# Reshaping a nanobody against thioredoxin

The target is thioredoxin from Actinomadura sp. KC06: MADETIVDVTSANYAQVMEMSNTKPVVLNFTAGWCHWCQVQKPYLQRYHDEDAGAWVWARVDVDRNPSIMRQYGVRGIPALVSVRKGSEYGSRFVGFDPSSPEALRAWLTNVIRNY

The starting nanobody, numbered sequentially rather than by an antibody scheme: QVQLQESGGGLVQAGGSLRLSCAASGITIKDNPLAWYRQTPGKQRERIAIIKSDGSASYVDSVKGRFTISRDDAKNTMYLQMNSLIPEDTAVYYCNLIKRLDFFYDFFWGRGTQVTVSS

Computed backbone of the complex, before any changes:
């Protein structure tokens, strides 16, 4: 596991990613390269992650490579963001991405930090 | 209510063939990409074939040349023709439909059908 707060999740590192949730929020980002709305969301996630200065782990889950993790969380579609603290999901999920309202994503991430 | 129902699984000798079907109800398959996944005990579920709405298809290397995915939009059904089966093809096979919505991609799954290839 790198010391970075951006990580690509695999079955091999999943336990270590969950360990990271013991000290700060882990935001699981269910995504795929072919997913147009995921790719539109990505630069906003990057901007907000930069603004938040490593206050949350951006944990990217490629659903084509990790369908079992997608199923484990009951994620029915993408893009989807799920926040985890101390190994357990908390708060509401952020589902889909409307690029005309990026402030909704900003507010969701602020709440993830605030409610950790 | 959306249902995807697989059929055509069973026991077959190595070298044999099976044809799987996935019938959709409560949703049209037209305009939506479809896929077959499989899962063997102790392994992650993997996508083995995908077919786009225009009929173009792609496959993982382990099934290329042996498996053919197809769709019949009028019957609301997808198929997987599996030829030259080997014991390593033994798995539960799942159909999958991906529906594009505004701002979101929604995934629908069947319950799976067992394929067992005996040597």
């Amino acid at each position: 596991m790198a010391d970075e707060t951006i990580v690509d999740v695999t079955s091999a590192n999943y336990a270590q990613v969950m360990e990271m949730s013991n000290t700060k929020p882990v935001v699981l980002n269910f995504t795929a390269g072919w997913c147009h709305w995921c790719q539109v969301q990505k630069p906003y996630l990057q901007r907000y992650h930069d603004e938040d200065a490593g206050a949350w782990v951006w944990a990217r889950v490629d659903v084509d490579r990790n369908p079992s993790i997608m199923r484990q969380y009951g994620v029915r579609g993408i893009p989807a963001l799920v926040s985890v603290r101390k190994g357990s999901e908390y708060g509401s999920r952020f589902v889909g991405f409307d690029p005309s309202s990026p402030e909704a994503l900003r507010a969701w991430l602020t709440n993830v930090i605030r409610n950790y | 209510q959306v249902q995807l129902q697989e059929s055509g699984g069973g026991l077959v000798q190595a070298g044999g063939s099976l044809r799987l079907s996935c019938a959709a109800s409560g949703i049209t398959i037209k305009d939506n990409p479809l896929a077959w996944y499989r899962q063997t005990p102790g392994k992650q579920r993997e996508r083995i074939a995908i077919i786009k709405s225009d009929g173009s298809a792609s496959y993982v290397d382990s099934v290329k040349g042996r498996f053919t995915i197809s769709r019949d939009d009028a019957k609301n059904t997808m198929y997987l023709q599996m030829n030259s089966l080997i014991p390593e093809d033994t798995a539960v096979y799942y159909c999958n439909l991906i529906k594009r919505l505004d701002f979101f991609y929604d995934f629908f799954w069947g319950r799976g059908t067992q394929v067992t290839v005996s040597s």

Every structure and binding outcome here comes from prediction, and none has been measured.

## 1. P33->I, S56->T, R100->E and F104->Y

Binder P33 in CDR1 and S56 in CDR2 have no steady contacts. In CDR3, R100 grazes target H36 and W37, while F104 rests against target G77, I78, V95 and G96. Would these four substitutions make predicted binding worse or better?

Better, and this candidate becomes the parent, the design that further substitutions build on. I33 meets target W34, E100 hydrogen-bonds to target W37 as binder L101 stops doing so, Y104 keeps the same neighbours, and T56 stays uninvolved. Framework Q44 and R45 also gain contacts. Engaging both tryptophans may help, though no substitution is isolated.

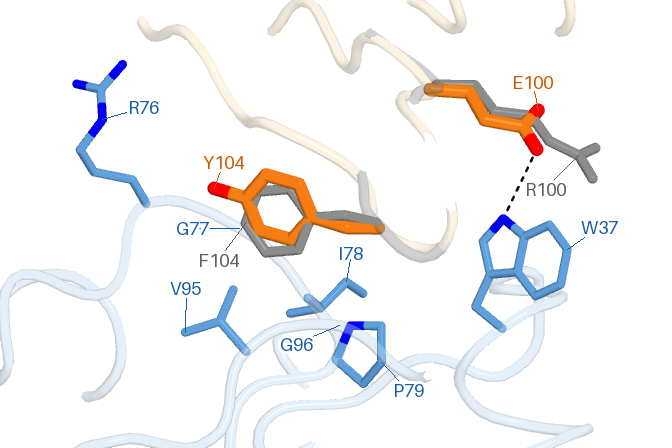
F104->Y and R100->E near target W37, G77, I78 and V95, with old side chains gray, new ones orange and target residues blue. The close-ups each come from a single predicted structure, whose polar contacts are dashed; some don't hold up in repeat predictions, and the text doesn't count them.

## 2. F103->M, D106->N and F108->Y

In CDR3, F103 lies against target W37, F97, D98 and P99. Binder D106 brushes target R76 and G77, and F108 brushes only that arginine. Should we expect this candidate to bind worse than the parent?

Yes, worse, so the parent stays. M103 keeps the backbone hydrogen bond to target F97 but loses P99, N106 remains marginal, and Y108 has no steady contact. These small shifts do not identify a cause.

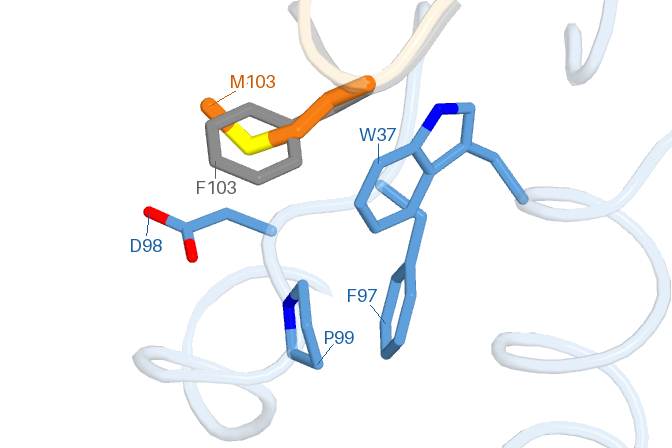
F103->M beside target W37, F97, D98 and P99.

## 3. F103->M, Y104->Q, Y105->S and F108->I

Binder Y105 sits against target W34, C35 and W37, with its backbone bonded to target I78. Its neighbours F103 and Y104 span target V95 to P99, while F108 is peripheral. Does replacing all four improve predicted binding, or is it a liability?

It is a large liability. The nanobody can no longer be placed reliably, so there are no new contacts to read. Removing so many rings probably takes away much of CDR3's packing surface.

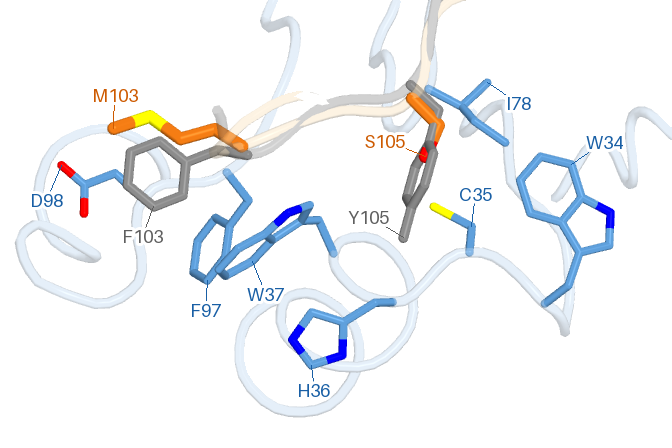
F103->M and Y105->S with target W34, C35, W37 and F97.

## 4. L101->M, F103->Y, Y105->Q and F108->N

Binder L101 and F108 only skim target W37 and R76, respectively, whereas binder F103 and Y105 both press against that tryptophan. Would this set make modelled binding weaker or stronger?

Far weaker, again without a dependable placement, and the parent stands. This candidate and the previous one both lose the ring at binder position 105, which makes it a suspect, although both also alter 103 and 108.

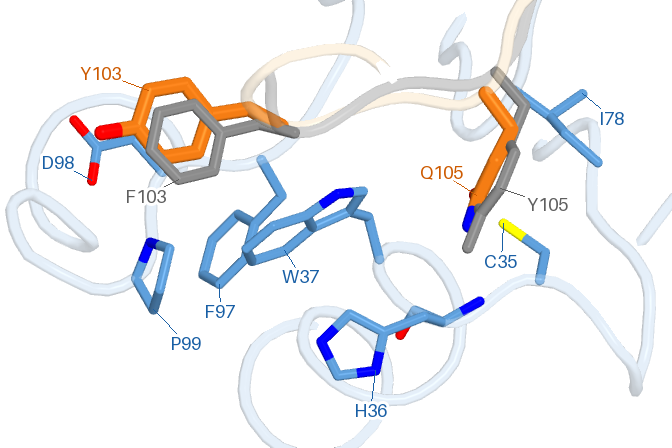
F103->Y and Y105->Q with target C35, W37, I78 and F97.

## 5. F103->Y, Y104->R and Y105->F

Two binder rings that touch target W37 trade a hydroxyl, and arginine replaces the ring lying on target G77, I78, V95 and G96. In deciding what to keep, should we expect worse binding?

No, about the same, and the parent is retained. Y103 and F105 preserve the packing and backbone bonds, suggesting that the hydroxyl at 105 is dispensable. R104 makes only light contact and binder I33 leaves target W34, yet the set shows no clear net cost.

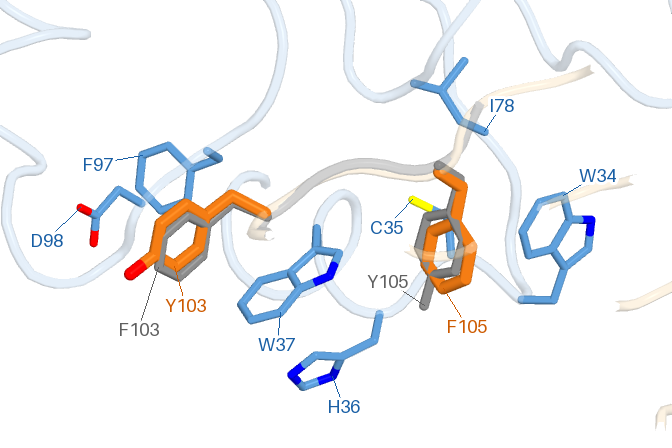
Y105->F and F103->Y near target W34, W37, I78 and F97.

## 6. D102->G

Binder D102, in CDR3, has no steady contact with the target. Does glycine here improve computed binding, or harm it?

It improves it greatly, and G102 joins the parent. Its backbone hydrogen-bonds to target W37, and framework Y37 gains a hydrogen bond to the backbone of target V63. Glycine permits backbone angles that other residues resist, so it may let the loop settle more closely. Shedding a negative charge could also contribute.

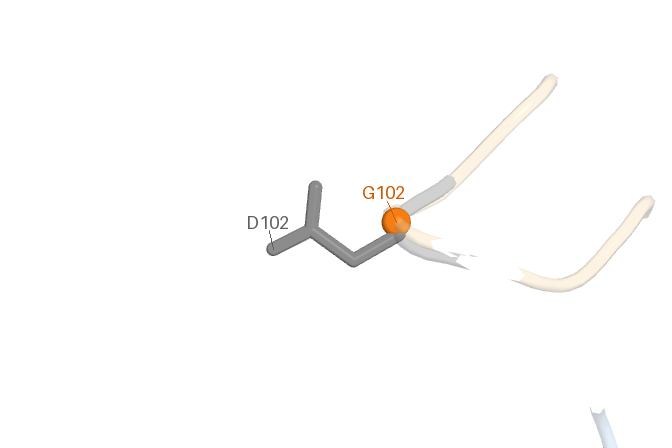
D102->G, with no target residue near enough to be drawn.

## 7. K30->A, K52->M and D106->L

Binder K30 in CDR1 and K52 in CDR2 lack steady contacts, and D106 merely grazes target R76 and G77. Would removing these three charges be predicted to hurt or help?

It helps, and all three substitutions are carried forward. L106 leans on target R76, M52 brushes target W34, and A30 remains uninvolved. Arginine has a hydrocarbon stem that can suit leucine, a plausible but unisolated source of the gain.

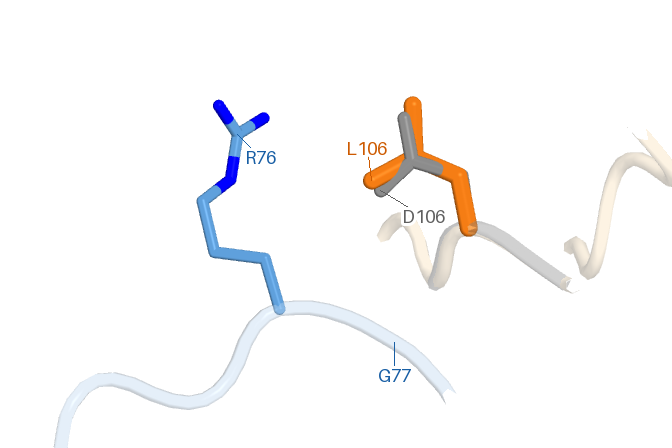
D106->L beside target R76 and G77.

## 8. F107->Q

Binder F107, in CDR3, nestles among target W34, V63, M70, G77 and I78, with its backbone bonded to that of target R76. Should the glutamine variant be expected to bind worse than the parent?

Yes, far worse, and it is dropped. Of those partners Q107 keeps only W34, and binder I33 and Y37 lose contacts too, despite some new ones elsewhere. This lone substitution suggests that a polar amide cannot stand in for a ring in this largely hydrophobic pocket.

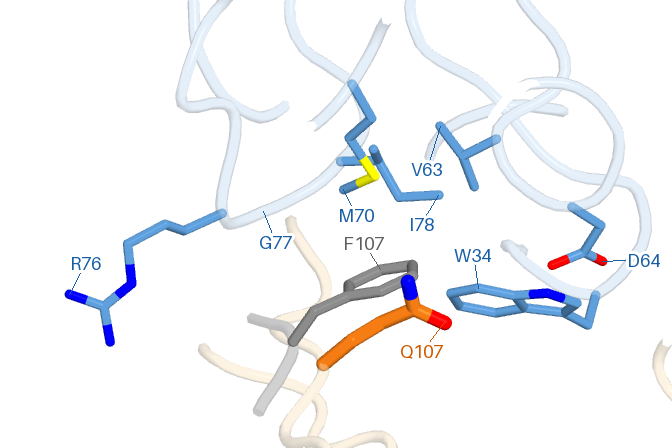
F107->Q among target W34, V63, M70, R76 and I78.

## 9. F103->R

Binder F103 covers target W37, F97, D98 and P99. Is arginine a predicted improvement here, or a liability?

Neither, so the parent keeps phenylalanine. R103 loses target P99 but holds the other three and the backbone bond to target F97, and it adds a salt bridge to target D98. The charge pairing may offset the missing ring.

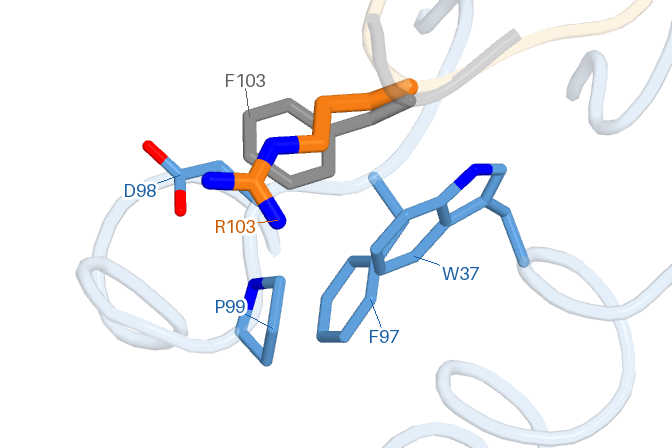
F103->R next to target W37, F97, D98 and P99.

## 10. G102->Y, Y105->L and F108->L

Binder G102 bonds to target W37, and F108 skims target R76. Binder Y105 touches target W34, C35 and W37 and hydrogen-bonds to the backbone of target H36. Would these substitutions leave predicted binding worse or better?

Much worse, and none is kept. Y102 has no steady contact, L105 still packs but loses the bond to target H36, and L108 stays marginal. Framework contacts with target V63 and D64 also recede. Giving up the helpful glycine likely explains part of the loss.

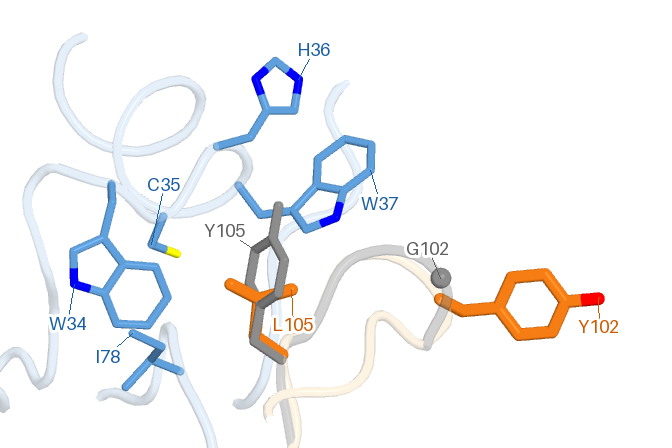
Y105->L and G102->Y near target W34, H36 and W37.

## 11. D31->G, I98->A and L106->E

Binder D31 in CDR1 has no steady partner, while in CDR3, I98 meets target W34 and L106 meets target R76. Should we expect this candidate to fall behind the parent?

No, it comes out about level, and the parent stays. G31 remains uninvolved and A98 still reaches target W34. E106 only grazes target R76 and G77, forming no salt bridge despite the nearby positive charge. Leucine's packing therefore seems optional, at least in this combination.

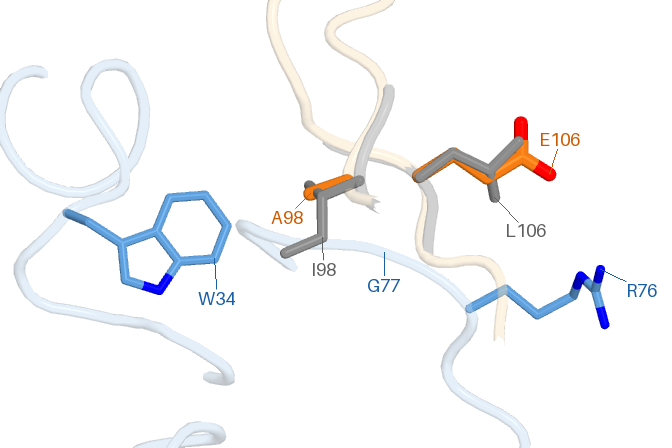
L106->E and I98->A with target W34, R76 and G77.

## 12. F103->H

Here a smaller, more polar ring replaces binder F103 against target W37 and F97 to P99. Does it strengthen modelled binding, or weaken it?

Neither, and it is not adopted. H103 retains all those neighbours and the backbone bond to target F97, though binder Q44 loses a hydrogen bond to target S11. Histidine's flat ring apparently does much the same job.

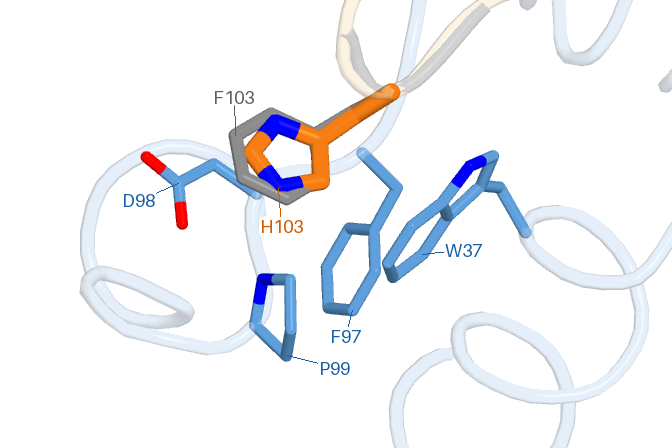
F103->H alongside target W37, F97, D98 and P99.

## 13. I33->E, F103->W, Y104->W and F108->Y

Binder I33 touches target W34, F103 reaches target P99, and F108 brushes target R76. Binder Y104 rests on target I78 and, in this parent, hydrogen-bonds to the backbone of target G77. Would these four substitutions lower or raise predicted affinity?

They lower it sharply and are discarded. E33 and Y108 lack steady contacts, W103 loses target P99, and W104 loses both target I78 and the hydrogen bond. A charge replacing a hydrophobic contact could be responsible, as could oversized rings.

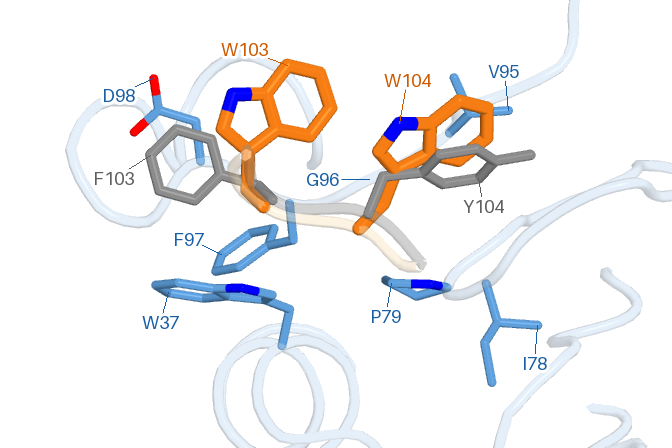
F103->W and Y104->W near target W37, I78, V95 and F97.

## 14. I33->F, I98->V and F103->L

Binder I33 and I98 both lean on target W34, and F103 spans target W37 and F97 to P99. All three stay hydrophobic, so should we expect any loss of binding?

Yes, a large one, and the parent stands. F33 and V98 still touch target W34, while L103 loses target P99 and framework Y37 loses target V63 and D64. The contacts do not fully explain the drop, since R103 also gives up that proline without a net penalty.

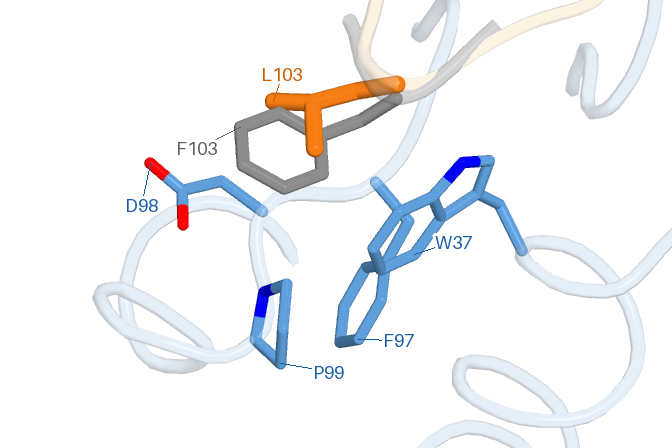
F103->L beside target W37, F97, D98 and P99.

## 15. A57->T, Y104->W and F107->L

Binder A57 in CDR2 has no steady contact, Y104 engages target G77 and I78, and F107 fills the pocket by target V63 and M70. Is this set a predicted gain or a liability?

A severe liability, so it is set aside. T57 stays uninvolved, and W104 again loses target I78 and the bond to G77. L107 keeps its backbone bond but packs only against target W34. Leucine may underfill the pocket, though W104 could share the blame.

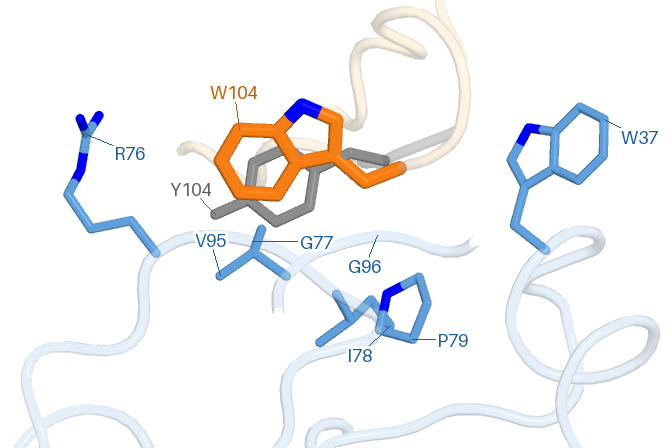
Y104->W with target G77, I78, V95 and G96.

## 16. Y104->Q, Y105->A and L106->Y

These consecutive binder residues rest on target I78 and V95, on target W34, C35 and W37, and on target R76, respectively. Would replacing them make computed binding worse or better?

Far worse, leaving the parent unchanged. Q104 and Y106 make only glancing contacts, and A105 keeps just target W34 and the backbone bond to target I78. Backbone pairing seems insufficient without the side-chain packing around it.

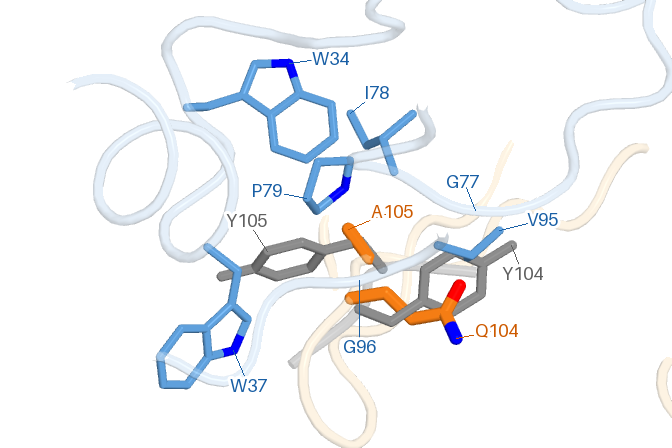
Y104->Q and Y105->A near target W34, W37, I78 and V95.

## 17. Y105->N

Binder Y105 lies against target W34, C35 and W37 and bonds to the backbone of target H36. Should asparagine alone be expected to weaken binding?

Yes, greatly, so tyrosine stays. N105 holds only target W34 and the backbone bond to target I78, and neighbouring Y104 slips off that isoleucine. Since F105 is tolerated in candidate 5, the missing ring is the likely cause.

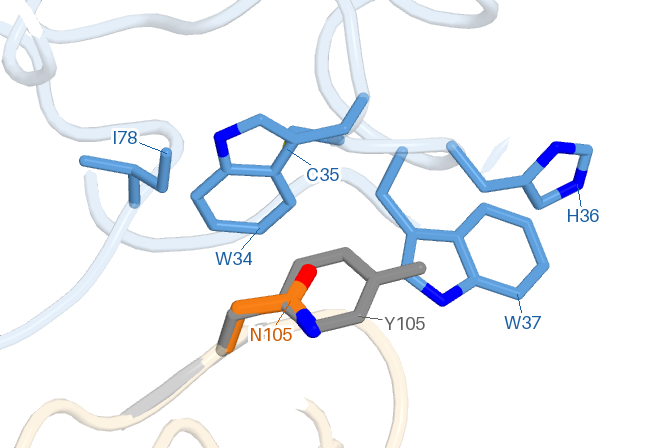
Y105->N among target W34, C35, H36, W37 and I78.

## 18. I50->F, Y104->E and L106->M

Binder I50 in CDR2 touches target W34, Y104 covers target G77, I78, V95 and G96, and L106 meets target R76. Do these substitutions improve predicted binding, or damage it?

They damage it heavily and are not kept. F50 and M106 retain their partners, but E104 only skims its patch and loses the hydrogen bond to target G77. A carboxylate probably suits this nonpolar surface poorly, though crowding by F50 cannot be excluded.

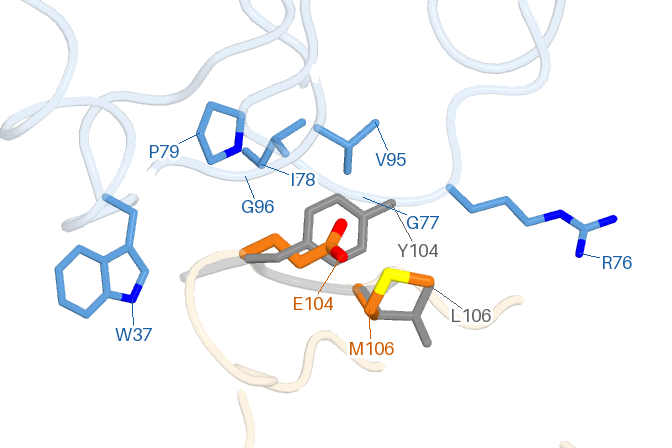
Y104->E and L106->M near target R76, G77, I78 and V95.

## What this target wants from a binder

The best design is candidate 7, predicted to bind far better than the start: QVQLQESGGGLVQAGGSLRLSCAASGITIADNILAWYRQTPGKQRERIAIIMSDGTASYVDSVKGRFTISRDDAKNTMYLQMNSLIPEDTAVYYCNLIKELGFYYLFFWGRGTQVTVSS

It carries K30->A, P33->I, K52->M, S56->T, R100->E, D102->G, F104->Y and D106->L, and its interface is modelled with confidence.

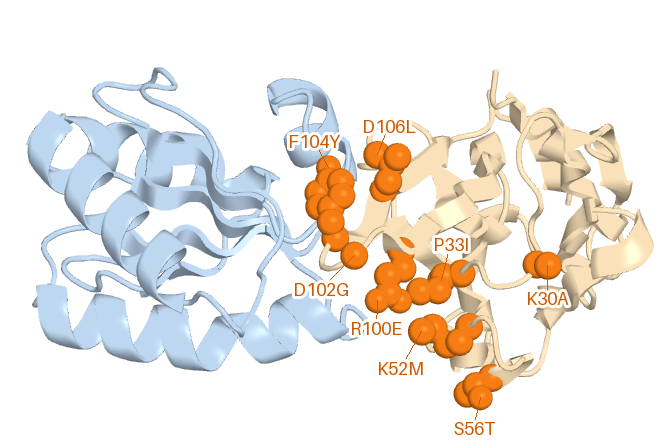
The final complex, with the target pale blue, the binder pale orange and side chains that differ from the start as orange spheres.

The predictions favor two aromatic anchors in CDR3: phenylalanine at 107, among target W34, V63, M70 and I78, and tyrosine or perhaps phenylalanine at 105, against target W34, C35 and W37. They also favor glycine at 102, whose backbone reaches target W37. Each of these positions has a large predicted effect when changed alone.

Around them, binder I33, I50 and I98 give target W34 hydrophobic cover, and the backbones of 103, 105 and 107 pair with target F97, I78 and R76. Framework Y37 and R47 add bonds to target V63 and D64. Position 103 accepts phenylalanine, histidine or arginine. Tyrosine at 104 and leucine at 106 pack well, though arginine and glutamate, respectively, appear there in neutral combinations.

The predictions argue most clearly against polar amides at 105 or 107. With less certainty, because these substitutions come in groups, they also disfavor leucine at either anchor, a bulky residue at 102, tryptophan, glutamine or glutamate at 104, and glutamate at 33.